# Tuning a nanobody against phytoene synthase

The target is phytoene synthase from Sphingomonadales: MQNLPREDIDCLSPPERLALAYATRRGRAAWEAFFLFERRLAETARPGREPLMIQLRLAWWRDRLAEPVERWPVSEPTLARLHAWGEHRSHLSSLVDGWEASVVGEDGGAALSSARVNAFAALAALLGETSLDDVRRAAQDLVSPSEATARSPRLSRAMRPLAVLRALAVRSAQGRPATPLADMAHVIRIGILGR

The starting binder is a 121-residue nanobody: QVQLQESGGGLEQPGGSLRLSCATSGVLFELLFIGWYRQAPGKQRELVATFIDERKTWYADFVEGRFTISRDNAKNTVYLQMNGLRPEDTAVYYCHADRWSRSRRRNVDYWGQGTQVTVSS

Structure prediction before any mutation:
């Protein structure tokens, strides 16, 4: 068994680390891989970088997702984590396309938002979920929290990290003061109840 | 921390050749995106040629097959062989790499100091 690079949780945002605390043992690797991949793409395409360089970097990620995992460079830490996605990794290509559309097409992030919703649905399917409508609704609220309904979708235990992410995003969009204690209490309730 | 050191620039005649070198202080095979930019006076910096993985390369259209990027991982060095030089190739040529920095939580761009290439008119 090959030794995987140690993953530094400091690379994840506080909401992602909090959400990850509610992942099941079986699902944790796939959740970690997803969060790390999203951050790598966002950094690849960050404002101020040259657009052609961004496109070449995004093409590199697209190529990796399309090829057999046996051909992946063994020293790349995000790809090492993406082994957890197995054959489901093809669903992550739309994230790459969404970032490219935001840089080249200036679509205001519409393609990326849609790609994120689809990526959460793919993750749910990877984790064994058969009913994806609630997952898609929760993910839609996450990407457009100011338009979220007050009633959160009920999510399974495997998808509790999404419920946590949604709850934090909606709370932030409502302008509620962020305190660690209040956020912790809210997250604990969401983690226990699933909504 | 990666340091990049260019060399090999100079004055040449049209149609002539130069070979630029970029020595890296880091382990070159870990630098997936390493290549060459140029900046002519009064113009924006533009990408000339780059590796986009260990073996895959990209060239700007204006290169028109005249330049070749190559690497020697044992020497931690990247090269740009420039043939068929033209006056419009006159510029400062910069080696560039980027790499994910865990401590900074972002991709960090590394630039060399540049080497002047001048092609007489």
């Amino acid at each position: 068994m090959q030794n995987l690079p140690r993953e530094d949780i400091d690379c994840l945002s506080p909401p992602e680390r909090l959400a990850l605390a509610y992942a099941t043992r079986r699902g944790r690797a796939a959740w970690e891989a997803f969060f790390l991949f999203e951050r790598r793409l966002a950094e690849t395409a960050r404002p101020g970088r040259e657009p052609l360089m961004i496109q070449l970097r995004l093409a590199w990620w697209r190529d990796r997702l399309a090829e057999p995992v046996e051909r992946w460079p063994v020293s790349e830490p995000t790809l090492a984590r993406l082994h957890a996605w197995g054959e489901h990794r093809s669903h992550l290509s739309s994230l790459v396309d969404g970032w490219e559309a935001s840089v080249v097409g200036e679509d205001g992030g519409a393609a990326l938002s849609s790609a994120r919703v689809n990526a959460f649905a793919a993750l749910a399917a990877l984790l064994g979920e058969t009913s994806l409508d609630d997952v898609r609704r929760a993910a839609q609220d996450l990407v457009s929290p100011s338009e979220a309904t007050a009633r959160s979708p009920r999510l399974s235990r495997a998808m509790r990290p999404l419920a946590v992410l949604r709850a934090l995003a909606v709370r932030s969009a409502q302008g509620r003061p962020a305190t660690p204690l209040a956020d912790m209490a809210h997250v604990i309730r969401i983690g226990i109840l699933g909504r | 921390q990666v340091q990049l050191q260019e060399s090999g620039g100079g004055l040449e005649q049209p149609g002539g050749s130069l070979r630029l070198s970029c020595a890296t202080s880091g382990v070159l095979f870990e630098l997936l995106f390493i290549g060459w930019y140029r900046q002519a006076p009064g113009k924006q910096r533009e990408l000339v040629a780059t590796f986009i993985d260990e073996r895959k390369t990209w060239y700007a259209d204006f290169v028109e097959g005249r330049f070749t990027i190559s690497r020697d991982n044992a020497k931690n060095t990247v090269y740009l062989q420039m043939n068929g030089l033209r006056p419009e190739d006159t510029a400062v040529y910069y080696c560039h790499a980027d790499r994910w920095s865990r401590s900074r939580r972002r991709n960090v761009d590394y630039w060399g100091q540049g080497t002047q290439v001048t092609v007489s008119s």

The target site is mostly helical, with a hydrophobic stretch (L52, M53, L56, W60) and charged residues including D8, R40, E43, R57 and D63. Numbering runs sequentially along each chain, and every substitution is in the binder. All complexes here are modeled, so their contacts and binding outcomes are predictions, not measurements.

## 1. R102->L + N107->I

In CDR3, R102 forms a salt bridge with target D8, and N107's backbone hydrogen-bonds to target E43 and R46. What happens to binding in this mutant?

It likely stays put, so the start remains the working design. L102 meets target P5 and D8, and I107 meets target E43, T44 and R49. New packing may offset the lost polar contacts.

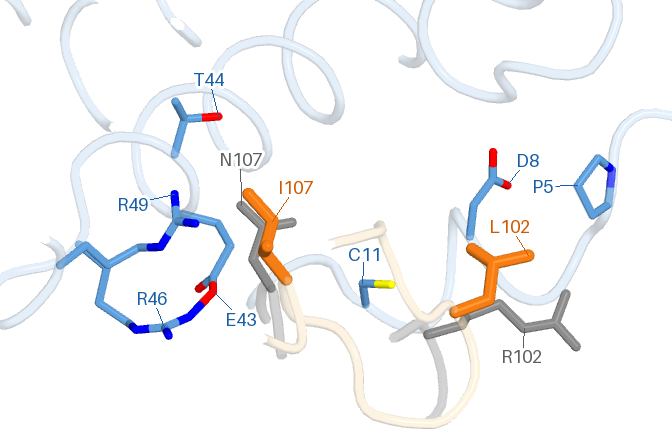
R102->L + N107->I near target P5, D8 and E43, with old side chains gray, new ones orange and target residues blue. These views use one predicted model apiece and draw its polar contacts as dashes; some don't hold up in repeat predictions, and the text doesn't count them.

## 2. L32->M + F33->L

Both CDR1 residues lie against target W60, and F33 also touches target R57. Which direction does binding move?

Upward, the models predict, and this becomes the working design. M32 only grazes target R57, while L33 settles against target M53, L56 and R57. Leucine may fit this hydrophobic stretch better than a rigid ring, though either substitution could be responsible.

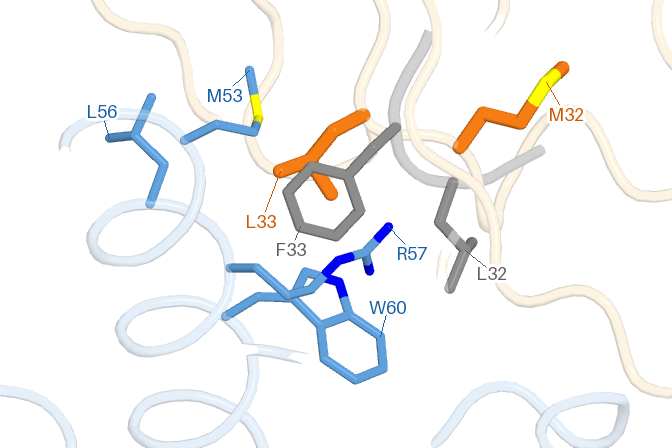
L32->M + F33->L beside target M53, L56, R57 and W60.

## 3. L28->M + L31->R

In CDR1, L28 brushes target S75, while L31 rests on the target's P73, S75 and E76 loop. Is binding lost?

Yes, predicted binding declines sharply. M28 finds no steady partner, and R31 just skims target S75. Arginine may be a poor substitute for leucine's compact packing.

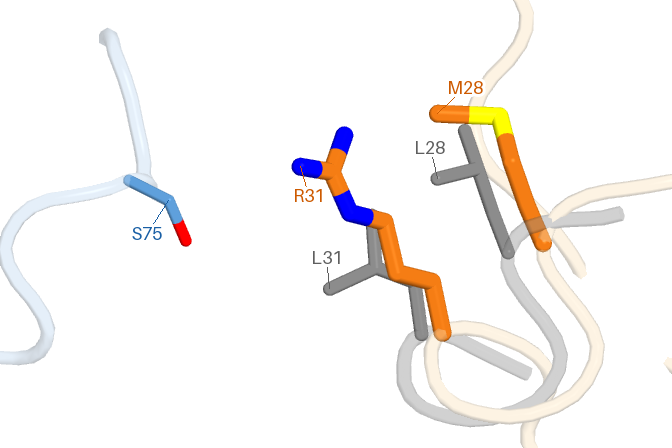
L28->M + L31->R near target S75, with the old binder laid onto the new pose.

## 4. W100->Y + D109->E

In CDR3, W100 leans on target R40 and E43, and D109 hardly reaches target R49. What does this pair do to the strength of the complex?

It is predicted to strengthen it, and both substitutions carry forward. Y100 stays against target R40 and adds a hydrogen bond to target E7, while E109 makes no lasting contact. Tyrosine's polar tip plausibly suits these charged surroundings, though its effect isn't isolated.

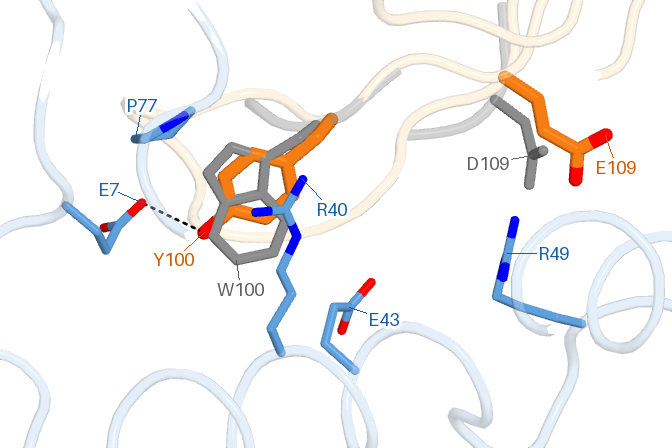
W100->Y + D109->E with target E7, R40, E43 and R49.

## 5. L31->F + Y100->T

L31 sits on the target's P73 loop, and Y100 contacts target E7 and R40. How should this mutant compare with the working design?

Binding is likely much impaired. F31 loses the loop, and T100 scarcely touches target R40. Threonine has a hydroxyl but probably lacks the reach.

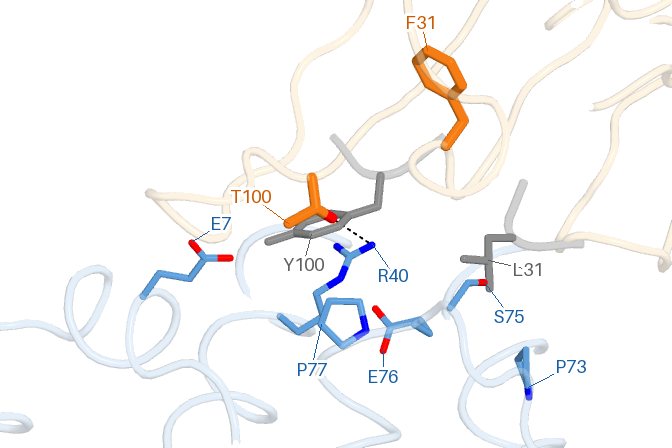
L31->F + Y100->T with target E7, R40, P73 and E76.

## 6. E30->D + R105->G

CDR1's E30 hydrogen-bonds to target S75, and CDR3's R105 lies against target C11. What happens to binding?

It likely goes down. D30 has no stable contact, and G105 trades side-chain packing for a backbone hydrogen bond to target R39. Both replacements may be too short for the original partners.

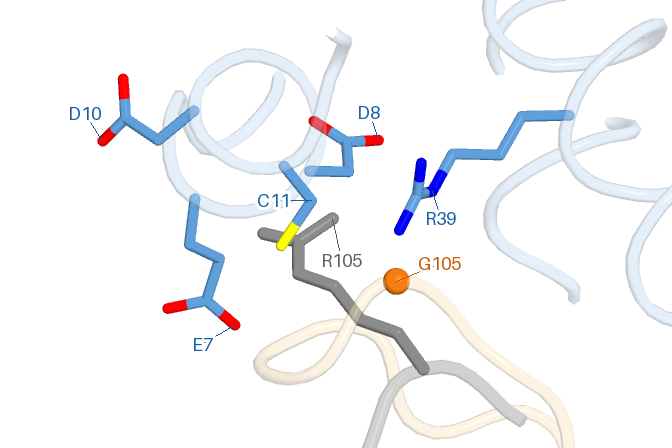
R105->G near target D10, C11 and R39.

## 7. Y100->F + R106->S

Y100 hydrogen-bonds to target E7, while its CDR3 neighbor R106 presses against target E43 and the like-charged R46. Which way does binding move?

Steeply downward, by prediction. The model cannot place this binder reliably, so contacts offer no explanation. Losing tyrosine's hydroxyl, arginine's long side chain or both could matter.

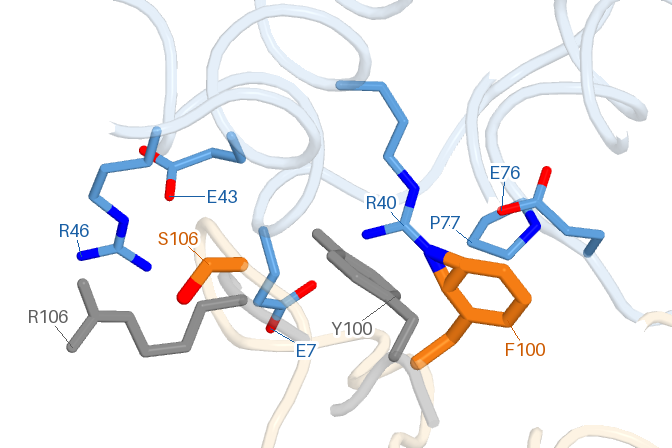
Y100->F + R106->S with target E7, R40, E43 and R46.

## 8. D53->G + K56->R

In CDR2, D53 pairs with target R64 but sits near the like-charged target D63, which forms a salt bridge with binder K56. Is binding lost?

No, a gain is predicted, giving a new working design. R56 keeps the bridge, and G53 barely meets the target. Relieving repulsion may outweigh losing the R64 pairing, or arginine may grip better. Meanwhile, binder M32 gains target R57 and W60, and binder L31 leaves the target loop.

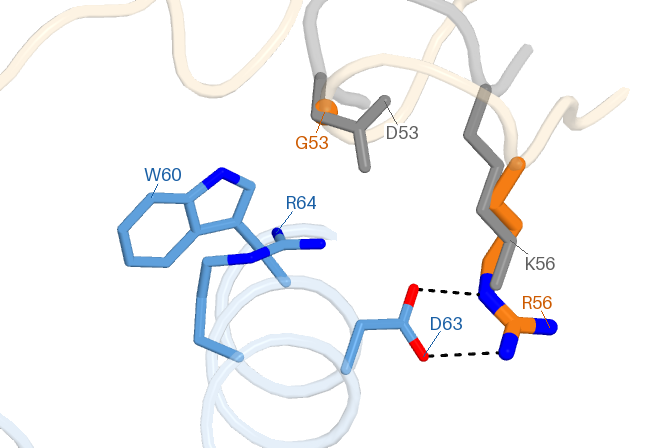
D53->G + K56->R beside target W60, D63 and R64.

## 9. D98->N + E109->Y

In CDR3, D98 makes a salt bridge with target R57, while E109 only brushes target M53 and R57. What does this do to the complex?

It is expected to weaken it greatly, and no dependable pose emerges. Removing two negative charges near a target arginine is a plausible cause, as is tyrosine's bulk.

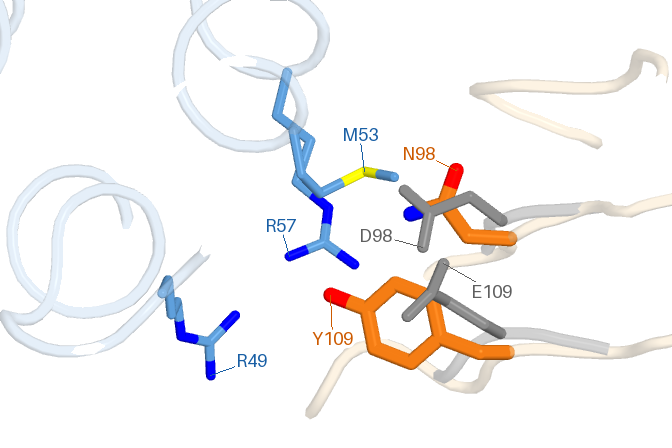
D98->N + E109->Y near target R49, M53 and R57, with the mutant laid onto the earlier pose.

## 10. M32->D + R102->I

M32 rests on target R57 and W60, while R102 bridges to target D8 and touches target P77. Where does expected binding stand against the working design?

It is likely comparable, and the working design stays. D32 still touches target W60, and I102 contacts target P5 and P77. As in mutant 1, nonpolar packing may stand in for the salt bridge.

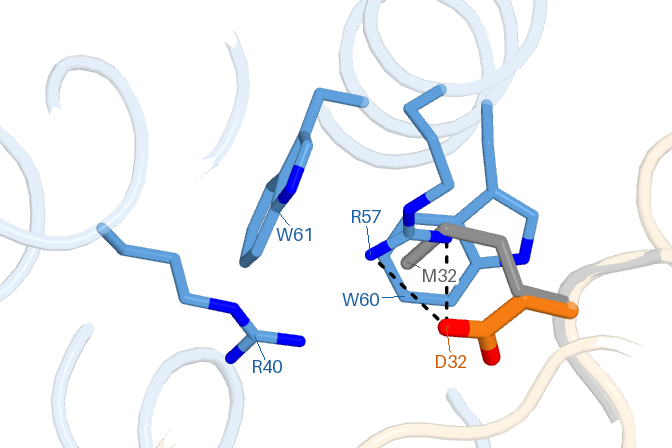
M32->D with target R40, R57, W60 and W61.

## 11. G53->M + R102->F

Binder G53 hardly touches target W60 and R64, while R102 holds target D8 and P77. What happens to binding here?

It likely falls a long way. The new methionine presses on target D63 and R64, and F102 keeps only target P77. A greasy side chain may fit poorly among those charges, and the ring gains nothing to replace the salt bridge.

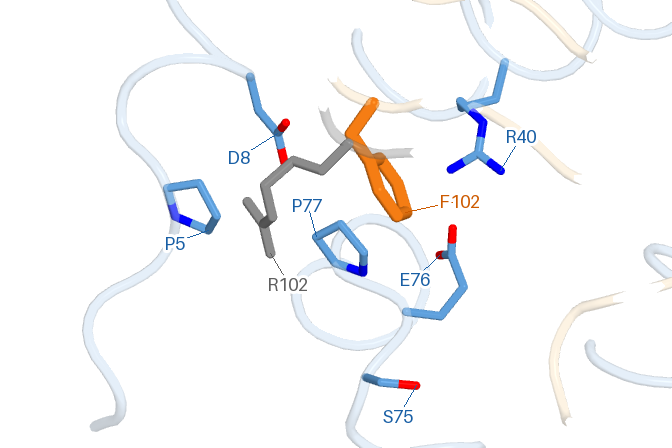
R102->F near target P5, D8 and P77.

## 12. Y100->E + R106->K

Y100 now lies against target R40 and P77, and R106 against target E43. In which direction does binding go?

Downward, in the prediction. E100 gains a salt bridge to target R40 and hydrogen bonds to target T44 and W61, but K106 makes only glancing contacts. The pose shifts and binder M32 loses its packing, which the new bonds apparently cannot repay.

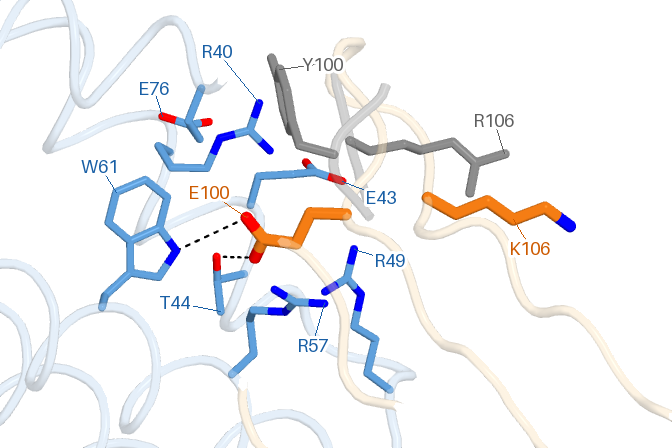
Y100->E + R106->K with target R40, E43, T44 and W61.

## 13. H96->F + R102->S

CDR3's H96 grazes target M53, and R102 engages target D8 and P77. Is binding lost?

Yes, predicted binding declines. F96 still barely reaches target M53, S102 makes a backbone hydrogen bond to target R49, and the binder shifts. Serine may be too small to hold the loop in place.

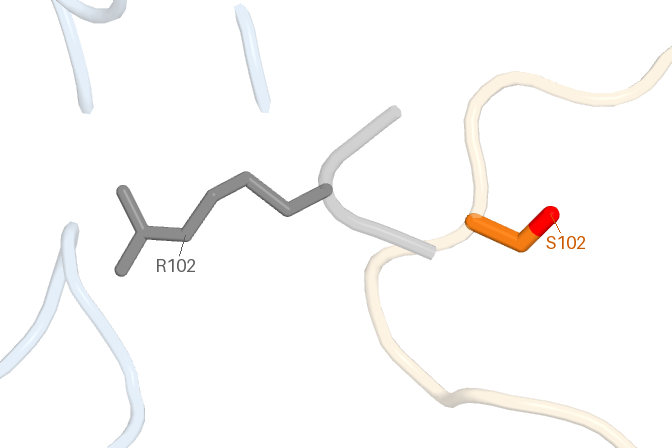
R102->S, with the old binder laid onto the new pose and no target residue close enough to draw.

## 14. Y100->F + R102->S

Both original residues touch target P77, with Y100 also on target R40 and R102 paired with target D8. What happens to the strength of the complex?

It is predicted to weaken severely. In a shifted pose, F100 moves to target R57 and W60, and S102's backbone bonds to target R40. The drop exceeds that of mutant 13, which shares S102, hinting that tyrosine's hydroxyl matters.

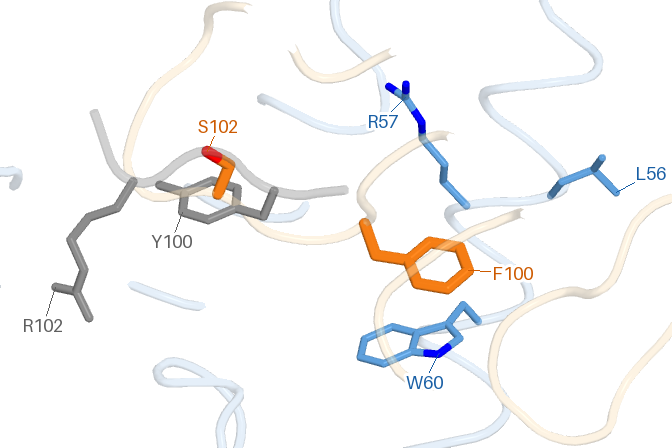
Y100->F + R102->S near target L56, R57 and W60, with the old binder laid onto the new pose.

## 15. L33->R + R102->L

L33 nestles against target M53 and L56, while R102 contacts target D8 and P77. How should binding compare with the working design?

It is likely far worse, with no trustworthy pose. L102 was tolerated in mutant 1, albeit in another background, so suspicion falls on R33, which would force a charge against a hydrophobic surface.

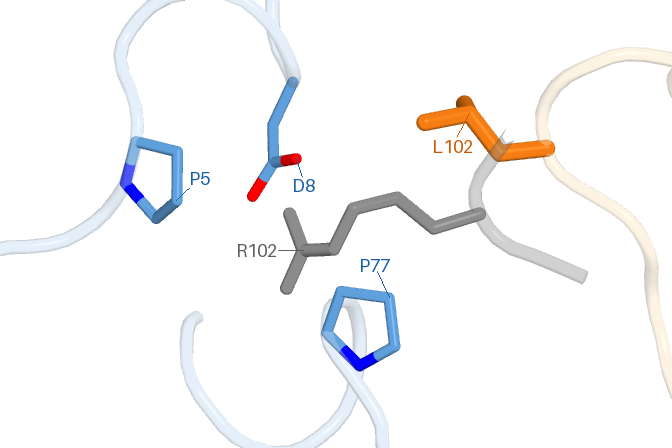
R102->L near target P5, D8 and P77, with the mutant laid onto the earlier pose.

## 16. R102->H + N107->V

R102 pairs with target D8, while N107 now hydrogen-bonds to target R40 and touches target R57. What happens to binding?

It likely goes down. H102 retains only target P77, and V107 makes faint contacts. Two polar links disappear, seemingly without mutant 1's compensating packing.

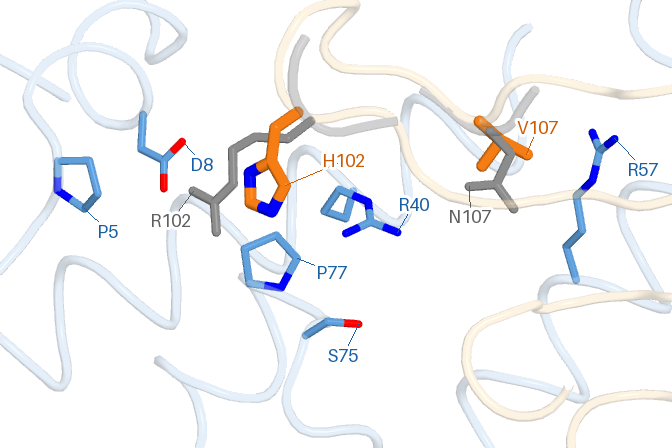
R102->H + N107->V with target D8, R40, R57 and P77.

## What this target wants

The best design is mutant 8, carrying L32->M + F33->L + D53->G + K56->R + W100->Y + D109->E. Its modeled interface is confident, and it is predicted to bind far better than the start.

Its sequence is: QVQLQESGGGLEQPGGSLRLSCATSGVLFELMLIGWYRQAPGKQRELVATFIGERRTWYADFVEGRFTISRDNAKNTVYLQMNGLRPEDTAVYYCHADRYSRSRRRNVEYWGQGTQVTVSS

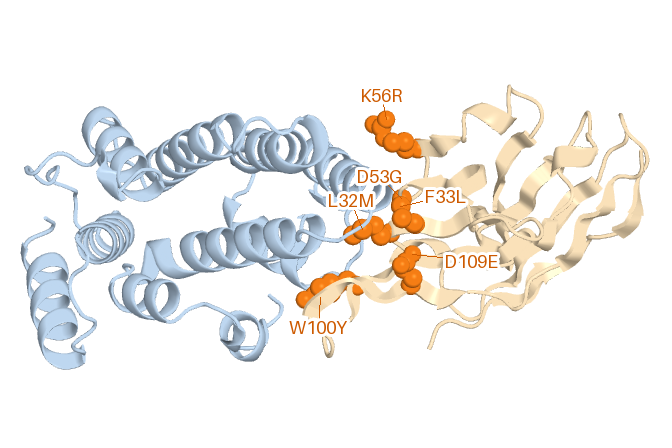
The whole final complex, with the target pale blue, the binder pale orange and side chains that differ from the start as orange spheres.

Since substitutions came in pairs, individual preferences are inferences. The predictions favor nonpolar cover for the target's L52, M53, L56 and W60, supplied by binder L33 and the unvaried L47, I52 and W58. Around that patch they favor complementary charges, with binder D98 facing target R57 and binder R56 facing target D63. They also favor binder G53, Y100 against target R40, and long side chains at binder 105 and 106.

Binder position 32 looks tolerant, and 102 appears to accept arginine, leucine or isoleucine. The predictions argue against arginine at binder 31 or 33, methionine at 53, serine at 102, neutralizing D98, and replacing Y100 with phenylalanine, threonine or glutamate.